# A nanobody against a DUF4913 domain protein

The target is a DUF4913 domain-containing protein from Actinomycetes, and the sequence used here may be a single domain of it. The site is a largely helical surface where aromatic and aliphatic side chains lie among acidic ones.

Target sequence: MGALMSGTEEAAEQPEFYFADVFVFVSDYLAQVIRRRVNGSSATWCPRWWEHPEAGARLSALWLAWEHLRQDPALGMSTWWLHHADPHLRVLMDADSGPFAACSPKDGHTAYPFDPLPVDPRPE

The binder is a nanobody (VHH) of 121 residues, with this starting sequence: QVQLVESGGALVQPGGSLRLSCAASGFTDSIALDRWYRQAPGKEREWVAGIFRSYGRTSYEDSVEGRFTISRDDARNTVYLQMNSLKPEDTAVYYCAADKVTRGGLFYTYWGQGTQVTVSS

Modelled complex:
């Protein structure tokens, strides 16, 4: 009984977060370490990234993966970059197909009328 | 679930003041960012102001900076927008929004139903 509950409760017993939330994680860490061309034809970024639902979801997941992986001093950050940061940033910063396609660091957040993905009505 | 309810919208004269409230109820512990938006007739909804909960930093759209102040009462789970020096172009339905970040990495934005602010003589 206790061992099984421990497994579930261990997910709730994660160490204290280094960053209070995803917004602090992005402003104080991610944005400070990412130094690359984002004004060019292949990559872009939105300074109000939270206005894009997909970006909110991906960066939240990326922050929590960082909080977990930083606890492994040997491979944690390498794993975080190669398996989590690079794939998410590749999607987010794609100037053609990513969620920030209408935005840029210079011009800021530009409203972009992307509709939600269509879903057929549920059968009765 | 989180419900947001705006109140305080009214008809005011140019130069007047209003304070909008956004009361949050439900499972609010993971809300990390509160925002105000407005939508004038025939226009897209635009961001007005935001307040980050973890460090209390505020930000404002250029046309309202200096006239509007966002603040939060944590005990009442309520966000305020104090609007001073109101102009006819501030006429809009004002919406509050809250971004919730769960421990599982889910990111949700919740919206209120809106409150009408009208600035005219």
């Amino acid at each position: 009984m206790g061992a099984l509950m421990s497994g579930t409760e261990e997910a709730a017993e994660q160490p204290e977060f280094y960053f209070a939330d995803v917004f602090v994680f992005v402003s104080d860490y991610l944005a400070q370490v990412i130094r690359r061309r984002v004004n060019g034809s292949s990559a872009t970024w939105c300074p109000r990234w939270w206005e894009h639902p997909e970006a909110g979801a991906r960066l939240s997941a990326l922050w929590l993966a960082w909080e977990h992986l930083r606890q492994d001093p040997a491979l944690g950050m390498s794993t975080w970059w190669l398996h989590h940061a690079d794939p998410h940033l590749r999607v987010l910063m794609d100037a053609d197909s990513g969620p920030f396609a209408a935005c840029s660091p210079k011009d800021g957040h530009t409203a972009y009328p992307f509709d939600p993905l269509p879903v057929d009505p549920r059968p009765e | 679930q989180v419900q947001l309810v705006e109140s305080g919208g009214a008809l005011v004269q140019p130069g007047g003041s209003l304070r909008l409230s956004c009361a949050a109820s439900g499972f609010t512990d993971s809300i990390a960012l509160d925002r105000w938006y407005r939508q004038a007739p025939g226009k897209e909804r635009e961001w007005v102001a935001g307040i980050f909960r973890s460090y209390g930093r505020t930000s404002y759209e250029d046309s309202v900076e200096g006239r509007f102040t966002i603040s939060r009462d944590d005990a009442r789970n309520t966000v305020y927008l104090q609007m001073n020096s109101l102009k006819p172009e501030d006429t809009a339905v004002y919406y509050c929004a809250a971004d919730k970040v769960t421990r599982g990495g889910l990111f949700y934005t919740y919206w209120g139903q809106g409150t009408q602010v009208t600035v005219s003589s």

All structures and binding outcomes here are computed predictions, and none comes from an experiment. Residues are numbered sequentially along each chain, not by an antibody scheme.

At the start, binder Leu33 and Phe52 rest against target Phe23 and Trp50. Binder Arg35 and Tyr37 engage target Glu51, while Trp47 of the binder's framework lies against target Arg48. Each variant is made from the best design so far, the current lead, and compared with it.

## The surface around target Phe23 and Trp50

The first swap, Phe107Gln, replaces a CDR3 ring that lies against target Phe23 and Gly56. This variant is predicted to bind less favorably than the starting design, which remains the lead. No reliable pose emerges. A flexible, polar amide is probably a poor substitute for a ring on this nonpolar patch.

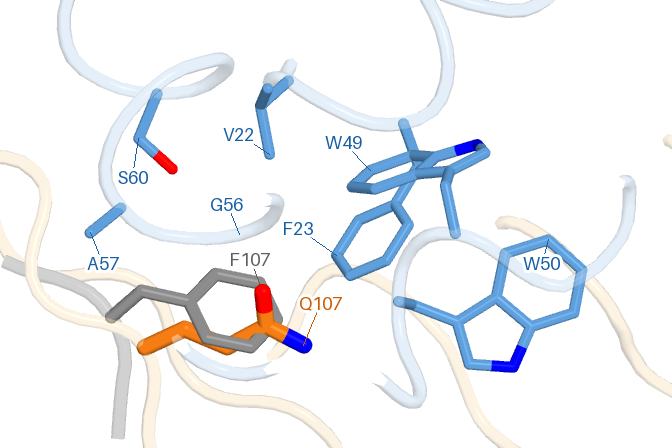
Phe107Gln is shown with the old side chain in gray, the new one in orange, and target residues including Phe23, Trp50 and Gly56 in blue. The close-ups each come from a single predicted structure, whose polar contacts are dashed; the text follows the consensus of the predictions, so the two can differ.

Arg35Tyr in CDR1 is paired with Tyr55Ile in CDR2. Arg35 lies along target Trp50 and forms a salt bridge with Glu51, while binder Tyr55 touches target Val24. The modelled complex is likely looser than with the current lead, and the swaps are dropped. The binder cannot be placed with confidence. Losing the charge pair is a plausible cause, though the two swaps are not tested separately.

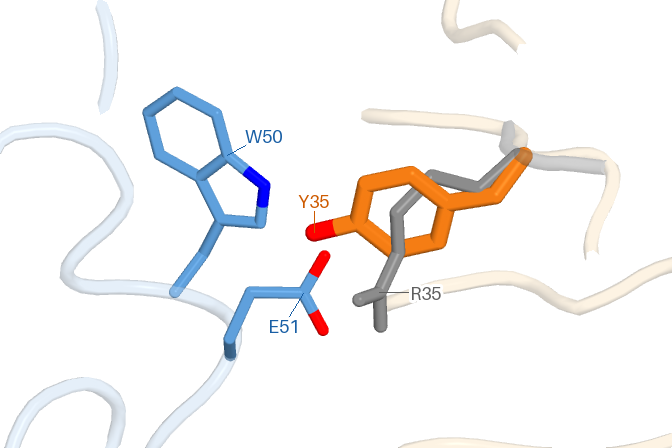
Arg35Tyr is shown beside target Trp50 and Glu51, with the variant laid onto the earlier design's pose.

Asp34Asn in CDR1, with Lys100Leu and Leu106Pro in CDR3, changes residues that have no lasting contact with the target. The complex is predicted to be about equally stable, so the lead stands. The new residues also stay off the target. Elsewhere, binder Tyr55 gains a hydrogen bond to target Asp28 and binder Phe107 reaches target Val22, without evident benefit.

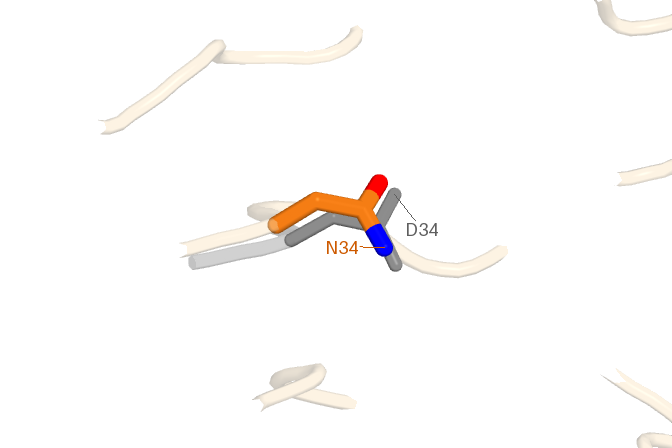
Asp34Asn is shown with no target residue close enough to draw.

Ala32Phe, Leu33Phe and Arg35Gly all fall in CDR1. The alanine touches target Asp21 and Phe23, the leucine target Phe23 and Trp50, and the arginine target Trp50 and Glu51. Compared with the current lead, this binder shows a predicted loss of affinity and is set aside. It has no dependable pose. The added rings may crowd the target's own aromatics, and glycine cannot supply the salt bridge.

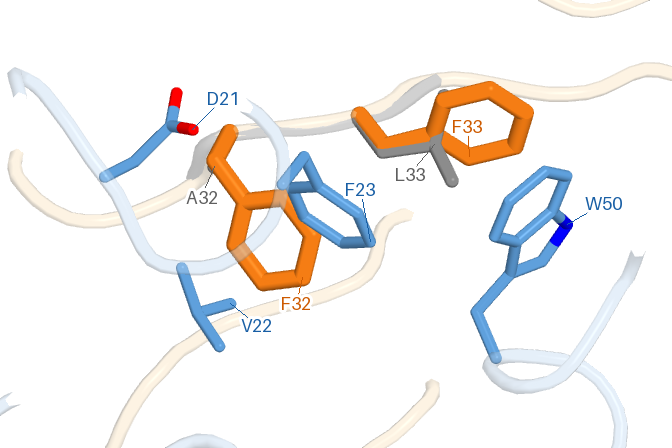
Ala32Phe and Leu33Phe are laid onto the earlier design's pose, near target Asp21, Val22, Phe23 and Trp50.

## CDR2, CDR3 and their target neighbors

Tyr55Arg comes with Asp99Asn in CDR3. The tyrosine rests on target Val24, and the aspartate grazes target Phe23. In this model, the pair appears to leave the nanobody better at binding, and it becomes the current lead. Arg55 forms a salt bridge with target Asp28 and Asn99 brushes target Phe23 and Trp50, although binder Ser54 loses its hydrogen bond to target Asp21. Both the new charge pair and the removal of a charge beside aromatic rings could contribute.

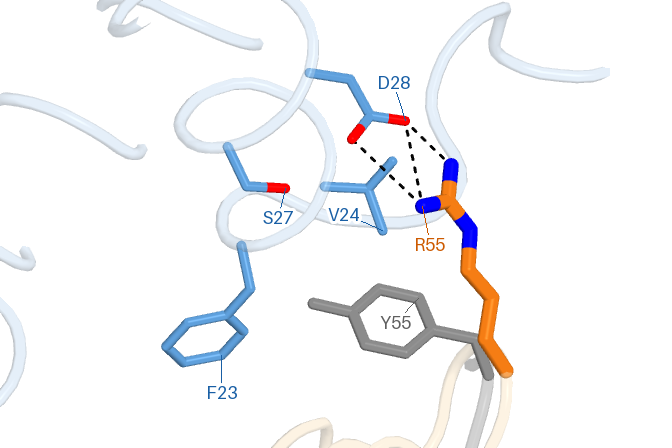
Tyr55Arg is shown with target Phe23, Val24, Ser27 and Asp28.

Ser54His alters a CDR2 residue that now only skims target Ala20, Asp21 and Val24. The variant is predicted to bind about as favorably as the current lead and is not adopted. Histidine settles against target Ala20 and Val24, but this added contact seems to bring little by itself.

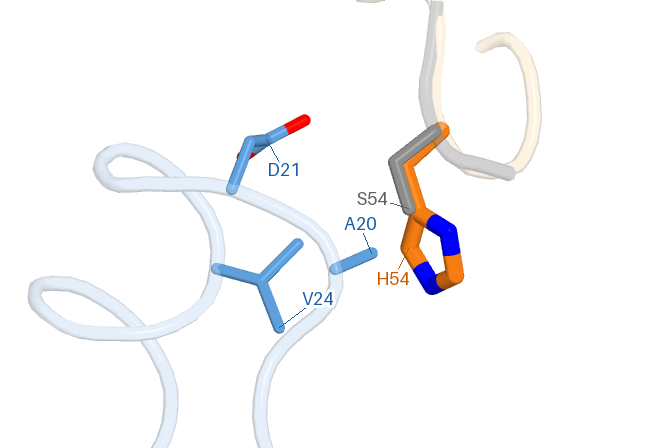
Ser54His is shown with target Ala20, Asp21 and Val24.

Gly105Val adds a branched side chain where CDR3 lightly meets target Ala57, Ser60 and Leu64. The complex is expected to be looser than with the current lead, so glycine stays. Valine makes no persistent contact, which suggests that the loop needs the small size or backbone freedom of glycine to approach here.

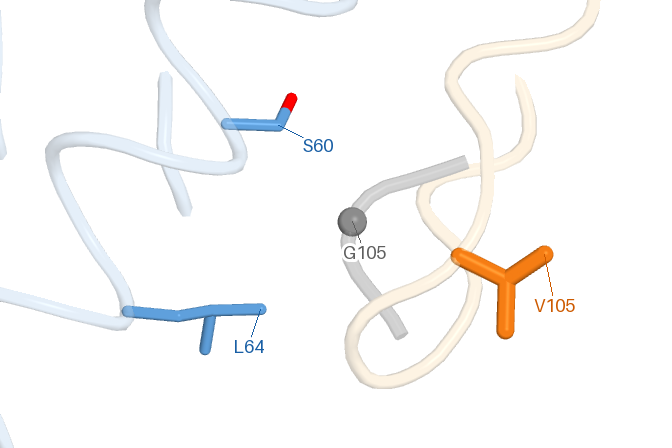
Gly105Val is shown with target Ser60 and Leu64.

Arg103Leu and Phe107Thr are combined in CDR3. The arginine lies on target Phe17, and the phenylalanine now meets target Phe23, Trp50, Gly56 and Ala57. Following these swaps, the modelled complex is far less stable, and both are rejected. No trustworthy pose is found. Loss of the ring is a likely factor, as with Phe107Gln, and the change at 103 may add to it.

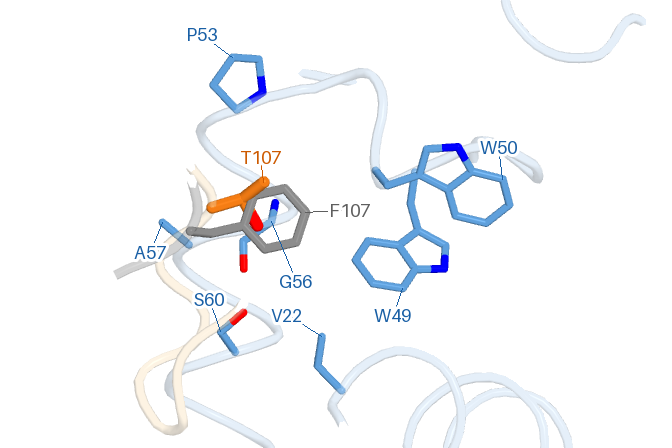
Phe107Thr is laid onto the earlier design's pose, among target residues including Trp50, Gly56 and Ala57.

Ser54His returns alongside Ala32Gly and the CDR3 swap Gly104Thr. The alanine sits against target Asp21 and Phe23, the serine skims target Ala20, Asp21 and Val24, and the glycine grazes target Leu64. This binder shows a computed gain in affinity over the current lead, and all three swaps are carried forward.

His54 fits against target Ala20, Asp21 and Val24, Gly32 keeps only light contact, and Thr104 still just grazes target Leu64. Binder Asn99 now packs against target Phe23. Removing the methyl group at 32 may let neighboring residues settle closer. Histidine alone made little difference, so the gain probably needs at least one of its companions.

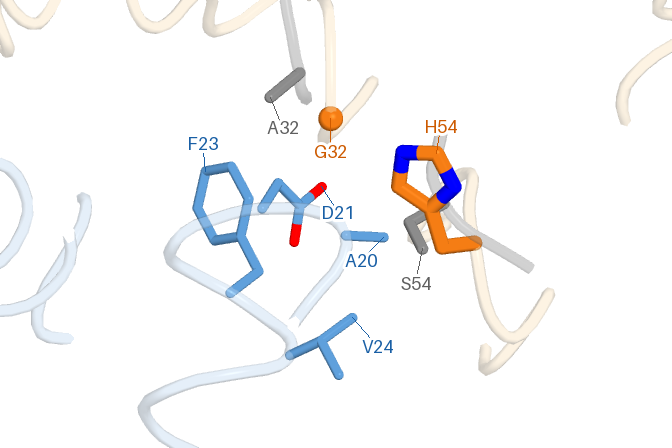
Ser54His and Ala32Gly are shown with target Ala20, Asp21, Phe23 and Val24.

Phe27Trp changes a CDR1 residue with no regular target contact, while Asn99Leu replaces the amide lying on target Phe23. In this model, the pair appears to leave the nanobody worse at binding, and the lead is unchanged. Trp27 stays off the target. Leu99 still meets target Phe23, as binder Val101 now does, but binder Arg35 no longer lies along target Trp50. Leucine may disturb that neighboring contact, though an indirect effect of Trp27 is also possible.

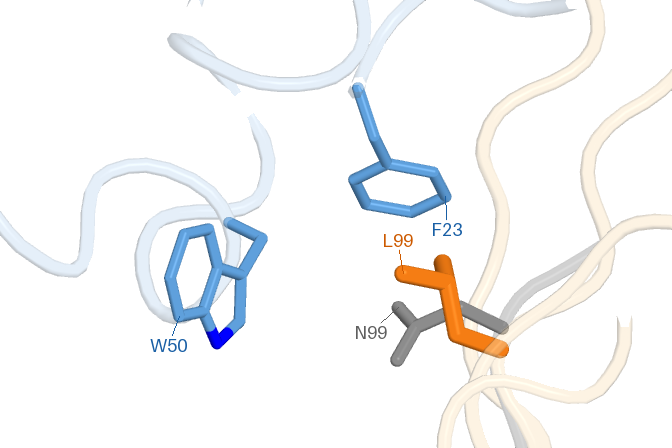
Asn99Leu is shown with target Phe23 and Trp50, with the old binder laid onto the new pose.

## CDR3 and the margins of the interface

Leu106Gly removes a CDR3 side chain that has no sustained contact with the target. The variant is predicted to bind more favorably than the current lead and takes its place. Glycine makes no steady contact either, so contacts do not explain the gain. A freer backbone might help seat the adjacent Phe107.

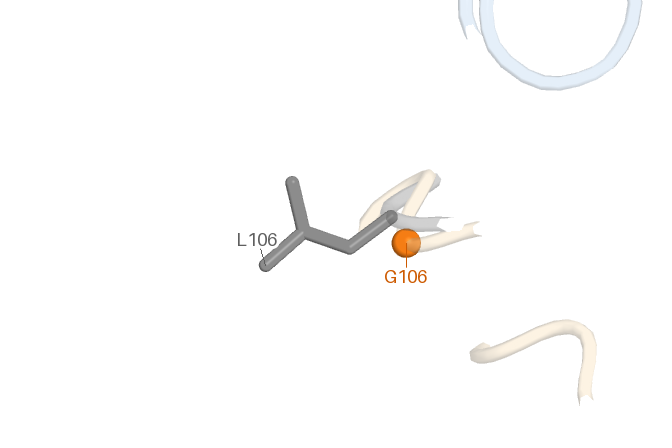
Leu106Gly is shown with no target residue near enough to draw.

Gly32Ala and His54Ser restore starting residues, together with Phe107Trp. The glycine brushes target Asp21 and Phe23, and the histidine rests on target Ala20 and Asp21. The phenylalanine sits among target Val22, Phe23, Trp49, Trp50 and Gly56. The modelled complex is likely looser than with the current lead, which is retained.

Ala32 meets target Phe23, and Ser54 regains its hydrogen bond to target Asp21. Trp107 reaches target Pro53 and Ala57 but leaves Val22, and binder Asn99 loses its packing against target Phe23. Added bulk at 32 or 107 may shift the fit around that target ring.

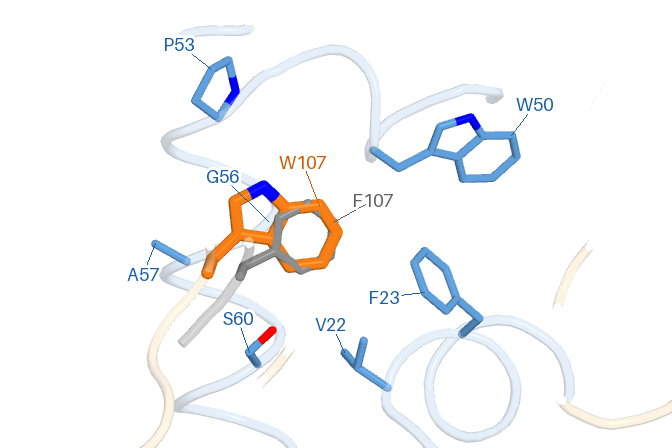
Phe107Trp is shown among target residues including Val22, Phe23, Trp50 and Pro53.

Asp34Thr in CDR1 and Thr109Glu in CDR3 replace residues that make no consistent target contact. Following these swaps, the complex is predicted to be more stable, and the variant becomes the current lead. Neither new residue engages the target, so the contacts offer no explanation, and neither swap can be credited alone.

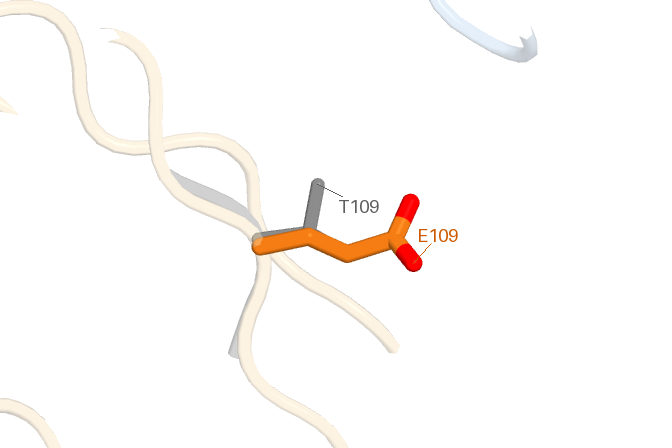
Thr109Glu is shown with no target residue within drawing range.

Arg55Gly, Arg103Lys and Phe107Pro are made together. Arg55 touches target Val24 and pairs with Asp28, Arg103 lies on target Phe17, and Phe107 occupies the patch around target Phe23 and Trp50. Compared with the current lead, this binder shows a large predicted loss of affinity and is discarded. Its placement is uncertain. Giving up both a salt bridge and the ring is the likely cause, and proline may also distort the loop.

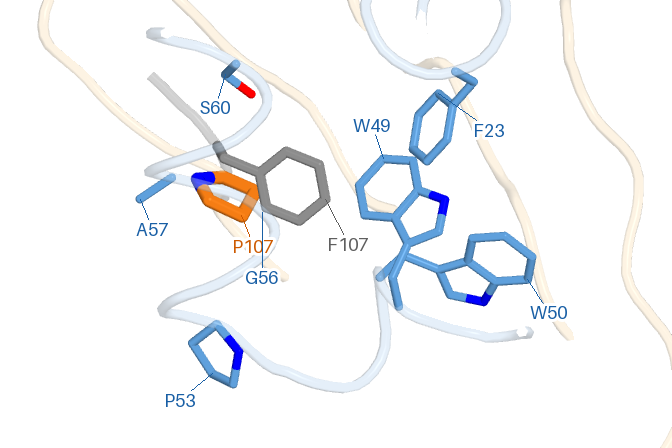
Phe107Pro is laid onto the earlier design's pose, near target residues including Phe23, Trp49, Trp50 and Gly56.

Thr102Trp enlarges a CDR3 residue that lightly touches target Trp63 and Leu64. In this model, it appears to leave the nanobody worse at binding, so threonine stays. Trp102 lies against target Glu9 instead. Binder Val101 trades target Phe23 for Trp63, and binder Phe107 gains target Ser60. The bulky ring seems to push the loop into a less favorable position.

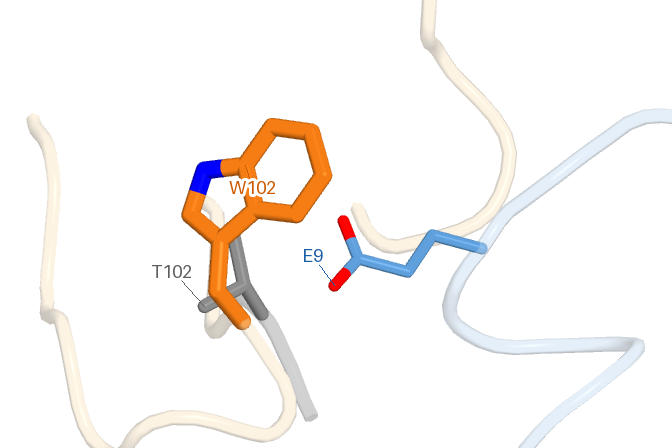
Thr102Trp is shown with target Glu9.

Gly32Ala and Phe107Trp are combined again, now with His54 in place. The glycine skims target Asp21 and Phe23, and the phenylalanine contacts target Val22, Phe23, Trp49, Trp50 and Gly56. The variant is predicted to bind less favorably than the current lead and is not kept.

Ala32 presses on target Asp21 and Phe23, and Trp107 exchanges target Val22 for Ala57. Binder Asn99 and Val101 both lose their packing against target Phe23. This again suggests crowding, although the effects of alanine and tryptophan remain unseparated.

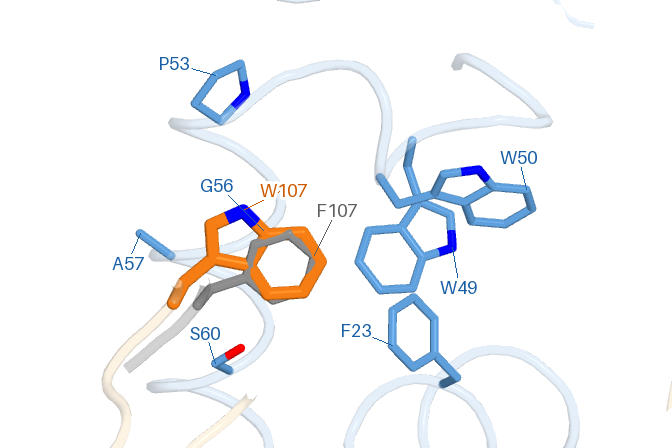
Phe107Trp is shown among target residues including Phe23, Trp49, Trp50 and Ala57.

## The whole interface

The best design carries Ala32Gly, Asp34Thr, Ser54His, Tyr55Arg, Asp99Asn, Gly104Thr, Leu106Gly and Thr109Glu. It is predicted to bind far better than the starting design, and its interface is modelled with confidence.

Final sequence: QVQLVESGGALVQPGGSLRLSCAASGFTDSIGLTRWYRQAPGKEREWVAGIFRHRGRTSYEDSVEGRFTISRDDARNTVYLQMNSLKPEDTAVYYCAANKVTRTGGFYEYWGQGTQVTVSS

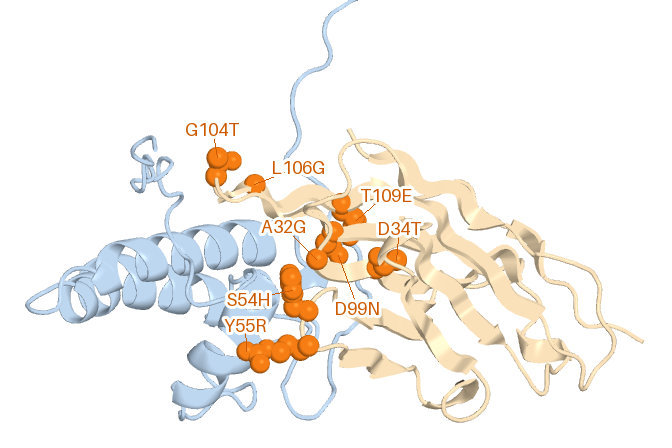
The final complex is shown with the target in pale blue, the binder in pale orange, and side chains that differ from the start as orange spheres.

The predictions favor a close, largely nonpolar fit around target Phe23 and Trp50. Binder Leu33, Phe52 and Phe107 meet both rings, while Val101 and the neutral amide of Asn99 add to the cover on target Phe23. Phenylalanine is preferred at 107: every variant that replaces it fares worse, though only glutamine is tested alone.

Around this core, the predictions favor arginines at binder positions 35 and 55, facing target Glu51 and Asp28. Binder Tyr37 and Arg57 add hydrogen bonds to target Glu51 and Ser27, respectively. At the edges, binder His54 covers target Ala20, Asp21 and Val24, while binder Trp47 and Arg103 lie on target Arg48 and Phe17.

Glycine is favored at binder positions 105 and 106, and possibly at 32. The changes to avoid are those that remove the ring at 107, give up the salt bridges, or add bulk at 102, at 105 or around target Phe23.